Engineer: The target is a DUF306 domain-containing protein from Erythrobacter, possibly just one domain of it: MIGIAFLTLSAAAPPPFPSLAPSPTLEPEVENEIVVIGRQLRDWRGSWKLKDGAVVCKTRKSTGDKDIDAIGCDAMTSCMTPLVPEFVALEQMDLSRREMGNRLNAVLEQGNVGQCTFSRREEGIEALAAARRGDGS

The starting nanobody, numbered sequentially along its chain, is: QVQLQESGGGLVQAGGSLRLSCKASGITVESYKMTWYRQAPGKERELVALINPLDEIFTVDSVKGRFTISRDNVQNTVYLEMNNLKPEDTAVYYCNAKRFLRSLEYWGQGTQVTVSS

Here is the predicted structure of the unmutated complex.
Amino acid sequence: MIGIAFLTLSAAAPPPFPSLAPSPTLEPEVENEIVVIGRQLRDWRGSWKLKDGAVVCKTRKSTGDKDIDAIGCDAMTSCMTPLVPEFVALEQMDLSRREMGNRLNAVLEQGNVGQCTFSRREEGIEALAAARRGDGS
Amino acid sequence: QVQLQESGGGLVQAGGSLRLSCKASGITVESYKMTWYRQAPGKERELVALINPLDEIFTVDSVKGRFTISRDNVQNTVYLEMNNLKPEDTAVYYCNAKRFLRSLEYWGQGTQVTVSS
Repeated sequence: MIGIAFLTLSAAAPPPFPSLAPSPTLEPEVENEIVVIGRQLRDWRGSWKLKDGAVVCKTRKSTGDKDIDAIGCDAMTSCMTPLVPEFVALEQMDLSRREMGNRLNAVLEQGNVGQCTFSRREEGIEALAAARRGDGS
Repeated sequence: QVQLQESGGGLVQAGGSLRLSCKASGITVESYKMTWYRQAPGKERELVALINPLDEIFTVDSVKGRFTISRDNVQNTVYLEMNNLKPEDTAVYYCNAKRFLRSLEYWGQGTQVTVSS
């Protein structure tokens, strides 16, 4: 069967690709839980360091929920771990504190850590909400 | 059923302002990554701004400082405030709602914005 394009009835330019979503209002309890988790995660704060060649994250300001705190740390560690070789190289240089800061920021920016953590947090919120309110399927 | 309805487009002189609205039904906008896209004639669709359930906001450099995305959770509506409009902002503007689980994605029908010199 040739691909199906679902055209909207709008007179405006329709989207080029149709949605095949299984249900428009699937799992209202999951939706509500995403909102709850998202609001809590806004208050989370964490830090990271390099320890024994690995990124180690610590929660500095907990949400009061270990599973939600883990979303924050898992995003941080997963997004920074690919950059460990560059962190190790910088650590081995005899840099001033200011120069280390400047080079570290450049590594994080070139590695798109901000956008990576952005996406990982979104995925984590959804996964936790589904686990808590959905059937896990 | 899920519907995203854009409004607030129109014809405006360069330097002017418009506020686009994306009213949603069938979903809770706060639980989705809400994105404004635009597509000018003969060009590919491009991202303009987004807001997610953590209230994290991204705005592309070409409109940063001029366009602001916001969300009203009570009205279940997402806005794009557009200031200091330029002719190159002329496009059809689309509202998008996306969730990673089950690859859910919904599009509005679009609203035309035309900026005359």

Analyst: Every structure here, and every gain, loss or tie, is a computed estimate rather than a measurement.

Engineer: What does P53V do in the binder's CDR2?

Analyst: It is predicted to boost binding. Pro53 lies against the target's Ile34, with a backbone hydrogen bond to Arg42. Valine keeps both and also reaches Gly38, where the lack of a side chain plausibly leaves room for a branched group. The pose shifts too, bringing binder Leu54 against Gly38 and Arg42, so the benefit may be shared. Val53 joins the parent sequence.

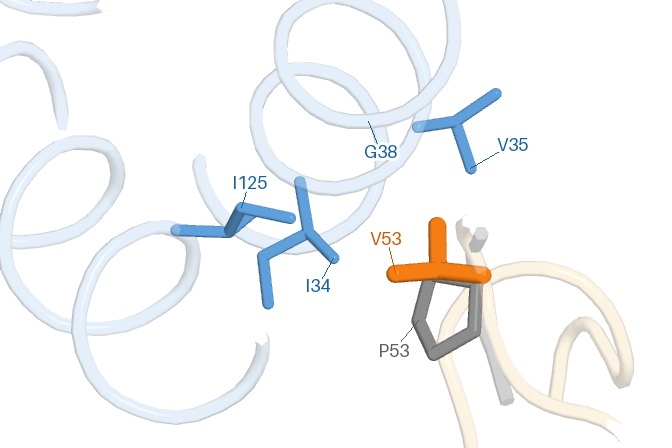
P53V near target Ile34, Val35, Gly38 and Ile125, with the old side chain gray, the new one orange and the target's residues blue. Each close-up shows one of several predicted models, with close polar atoms joined by dashes; the text counts only contacts that most of the models share.

Engineer: How about S31Y+Y106G, in CDR1 and CDR3?

Analyst: That candidate scores far below the parent sequence, and its placement on the target is unreliable. In the parent, Ser31 hydrogen-bonds to target Glu31 and touches Ile34, while Tyr106 only grazes Pro24. A tyrosine may be too bulky at 31, but the two mutations can't be separated.

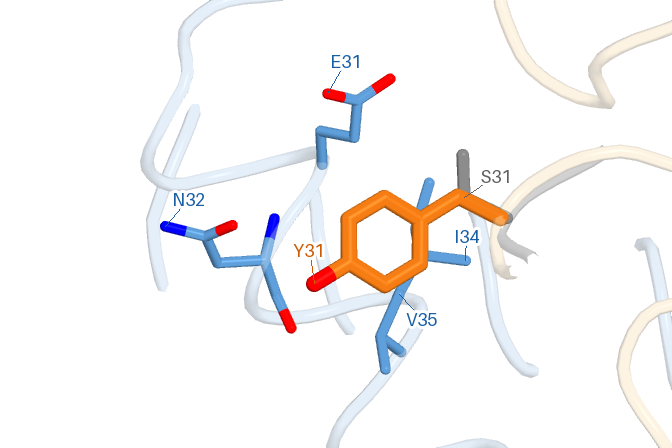
S31Y, laid onto the parent's pose, with target Glu31, Asn32, Ile34 and Val35.

Engineer: And K33R, in CDR1?

Analyst: Predicted affinity increases. Lys33 forms a salt bridge with target Glu122. Arginine preserves it, adds a hydrogen bond to Ser119 and touches Phe118, probably because its broad guanidinium group can serve several partners. The pose adjusts, and binder Leu50 and Asn52 also meet Phe118. Arg33 is carried forward.

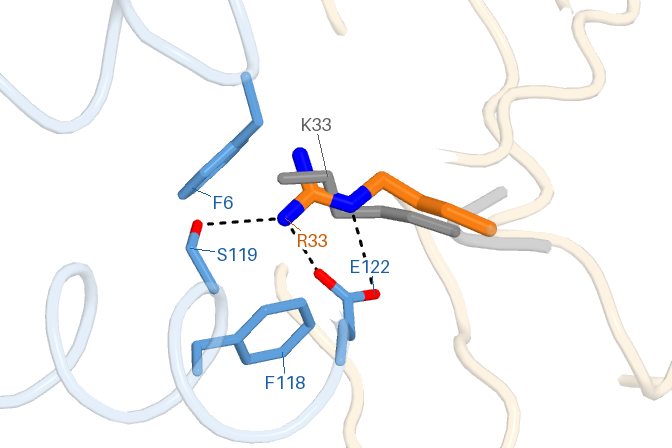
K33R among target Phe6, Phe118, Ser119 and Glu122.

Engineer: What if CDR2 gives up a charge, with E56Q?

Analyst: It ranks about level with the parent sequence and isn't kept. Glutamine still rests against target Phe118 but loses the salt bridge that Glu56 makes with Arg121. That charge pair appears dispensable.

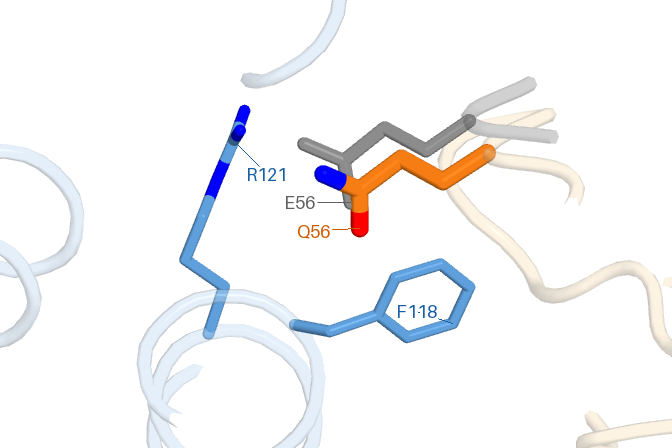
E56Q beside target Phe118 and Arg121.

Engineer: How does R99N fare in CDR3?

Analyst: Predicted binding is essentially unchanged, so Arg99 stays. The arginine lies against target Leu26, Ile34 and Glu126. Asparagine keeps Leu26, loses Ile34 and hydrogen-bonds to Glu126. The exchanges may cancel, and the position doesn't seem to need a positive charge.

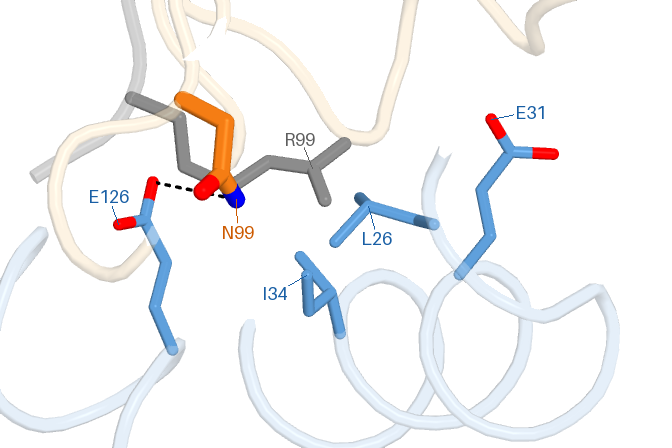
R99N with target Leu26, Glu31, Ile34 and Glu126.

Engineer: Does I27V in CDR1 matter?

Analyst: The candidate scores on a par with the parent sequence, which stands. Ile27 only skims target Thr25 and Glu31, and valine skims just Glu31. Removing one carbon at the fringe presumably costs little.

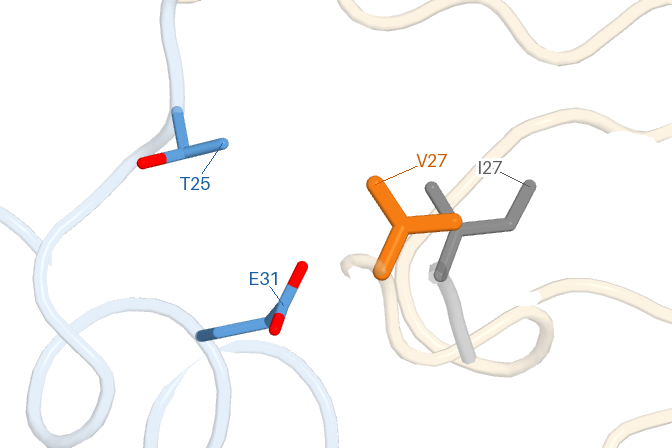
I27V near target Thr25 and Glu31.

Engineer: What happens with S31A+R99L?

Analyst: The pair is predicted to bind better and becomes the parent sequence. Ala31 gives up serine's hydrogen bond to target Glu31 but stays against Ile34, and binder Tyr32 now touches and hydrogen-bonds to that glutamate. Leu99 keeps Ile34 and Glu126 while letting go of Leu26. Nonpolar side chains may suit the greasy surface of Ile34, though neither mutation can be credited alone.

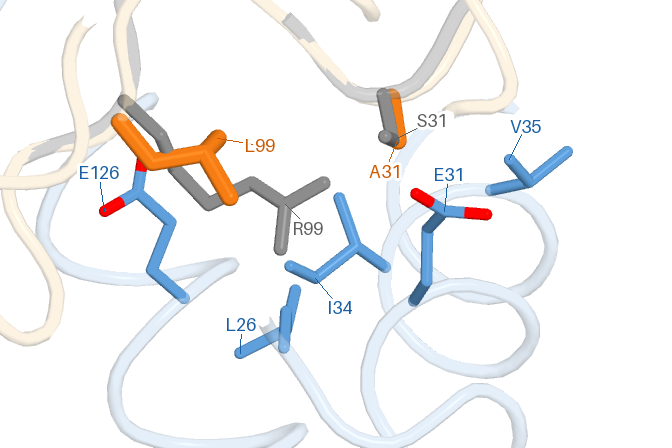
S31A+R99L with target Leu26, Glu31, Ile34, Val35 and Glu126.

Engineer: What about T28E+F100G, in CDR1 and CDR3?

Analyst: Predicted affinity holds roughly steady, and neither is adopted. Glu28 keeps the backbone hydrogen bond to target Glu31, but replaces threonine's side-chain bond with a nearby like charge. Phe100 covers Glu122, Glu123 and Glu126, with a backbone hydrogen bond to Glu126, whereas glycine hardly reaches the target. Both look like losses, so the contacts don't explain the tie.

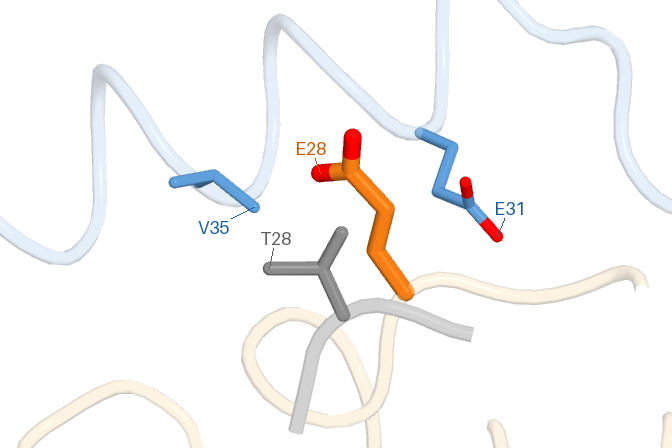
T28E beside target Glu31 and Val35.

Engineer: And F100M by itself?

Analyst: It ranks no better or worse, leaving Phe100 in place. Methionine retains the contact with target Glu122 and the backbone bond to Glu126, but drops Glu123. Binder Arg102 gains its own backbone bond to Glu126, which may compensate.

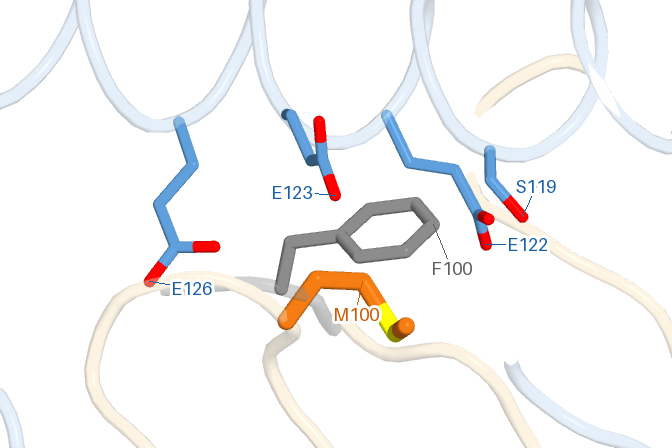
F100M with target Ser119, Glu122, Glu123 and Glu126.

Engineer: How does A31Y+E56W compare?

Analyst: It ranks far worse, with no trustworthy pose from which to read new contacts. In the parent sequence, Ala31 sits against target Ile34, and Glu56 meets Phe118 and Arg121. Both candidates with Tyr31 fall sharply, which suggests crowding there, but each carries a second mutation, and the large Trp56 could also be responsible.

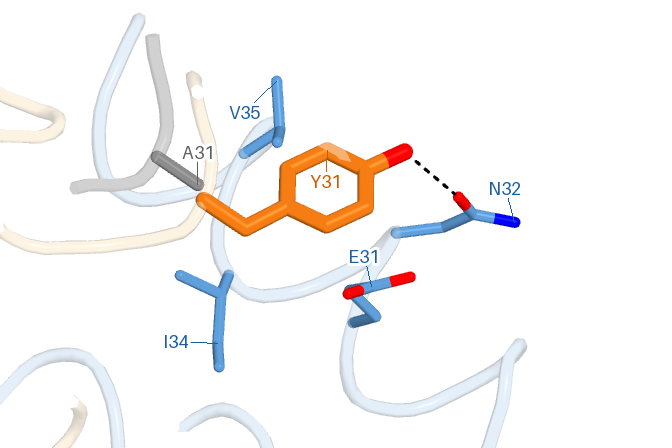
A31Y with target Glu31, Asn32, Ile34 and Val35.

Engineer: What does F100L give?

Analyst: Predicted binding stays about the same, and so does the parent sequence. Leucine touches target Ser119, Glu122 and Glu123 and preserves phenylalanine's backbone bond to Glu126. Together with the methionine and glycine candidates, this suggests that the acidic patch has no particular need for a ring.

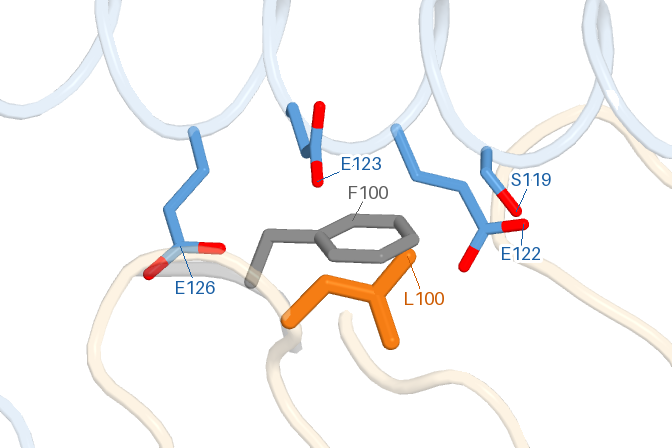
F100L against target Ser119, Glu122, Glu123 and Glu126.

Engineer: Suppose CDR2 reverses a charge, with D55R?

Analyst: It scores about even with the parent sequence and isn't carried forward. Asp55 forms a salt bridge with target Arg42, while arginine keeps touching that residue but puts two positive charges together. The contacts don't account for the lack of a penalty, though water may screen the charges.

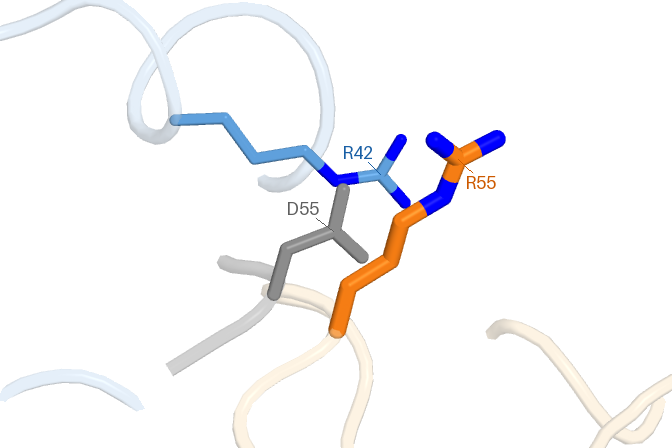
D55R next to target Arg42.

Engineer: What comes of I57A+Y106H, in CDR2 and CDR3?

Analyst: There is no appreciable change in predicted affinity, so both are set aside. Ile57 only brushes target Phe118, and alanine makes no consistent contact. Tyr106 hydrogen-bonds to the backbone of Pro24, whereas histidine merely grazes Ser23 and Pro24. Both positions seem peripheral.

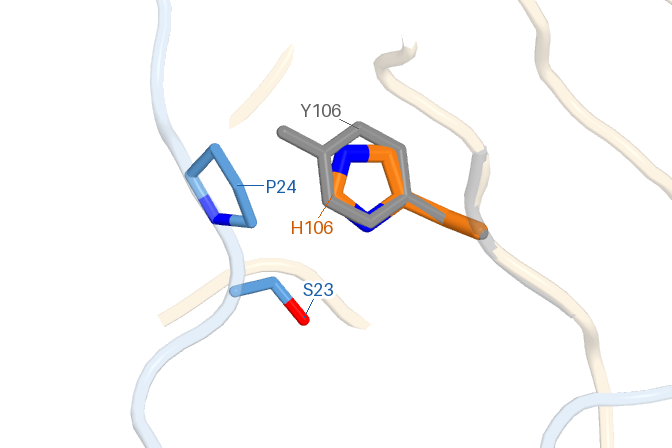
Y106H near target Ser23 and Pro24, with the parent binder laid onto the new pose.

Engineer: And T28Y+R33A, both in CDR1?

Analyst: The combination is predicted to diminish binding and is dropped. Tyr28 keeps the backbone bond to target Glu31 and reaches Val35, but loses threonine's side-chain bond. Ala33 is too short to replace arginine's salt bridge with Glu122 or its hydrogen bond to Ser119. Binder Leu54 also loses Arg42, and Phe100 loses Glu123. The earlier gain from K33R makes losing the arginine the likelier cause, although this pair can't establish that.

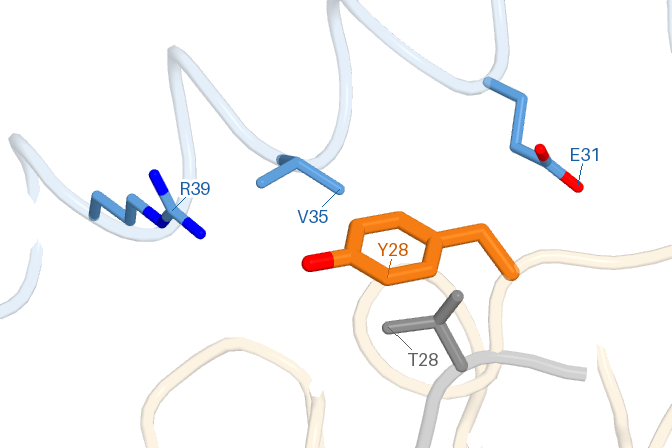
T28Y with target Glu31, Val35 and Arg39.

Engineer: How does Y32W do in CDR1?

Analyst: It ranks alongside the parent sequence, so Tyr32 remains. Tryptophan also hydrogen-bonds to target Glu31, but its ring leans on Leu26 instead of the glutamate. Either aromatic hydrogen-bond donor appears to serve.

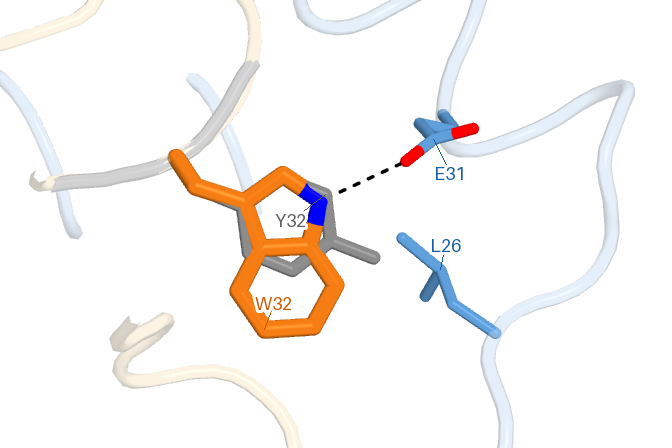
Y32W with target Leu26 and Glu31.

Engineer: Which design comes out best overall?

Analyst: The one carrying S31A+K33R+P53V+R99L, which ranks far better than the start and has a confidently predicted interface: QVQLQESGGGLVQAGGSLRLSCKASGITVEAYRMTWYRQAPGKERELVALINVLDEIFTVDSVKGRFTISRDNVQNTVYLEMNNLKPEDTAVYYCNAKLFLRSLEYWGQGTQVTVSS

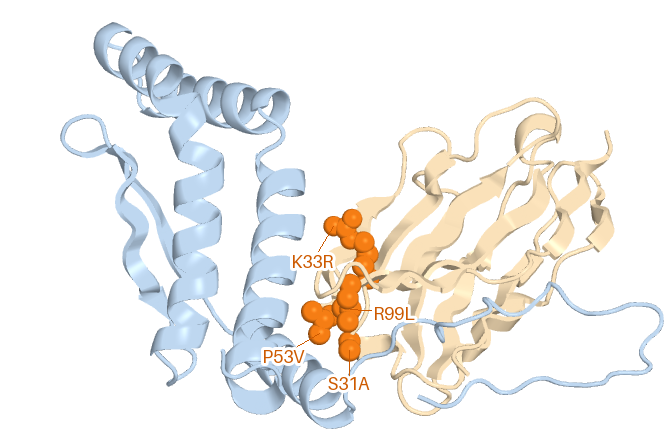
The whole final complex, with the target pale blue, the binder pale orange and the side chains that differ from the start as orange spheres.

Engineer: So what does this target want from a binder?

Analyst: The predictions favor nonpolar side chains around the target's helical Ile34 and Gly38: valine at binder position 53 and, as a pair, alanine at 31 and leucine at 99. On the helix bearing Ser119 and Glu122, they favor arginine at binder position 33, which supplies both a hydrogen bond and a salt bridge. Binder Leu54 spans the two helices, Glu30 pairs with target Arg39 and Arg42, and Leu101 makes a backbone bond to target Glu126, though none of those three binder residues is varied here.

Binder position 32 accepts tyrosine or tryptophan as a donor to target Glu31. Positions 27, 55, 56 and 100 tolerate the single substitutions tried, without gain, so a salt bridge or a broad contact in a model need not be essential. The predictions argue against tyrosine at 31 and against cutting Arg33 back to alanine, with the caveat that both warnings come from paired mutations.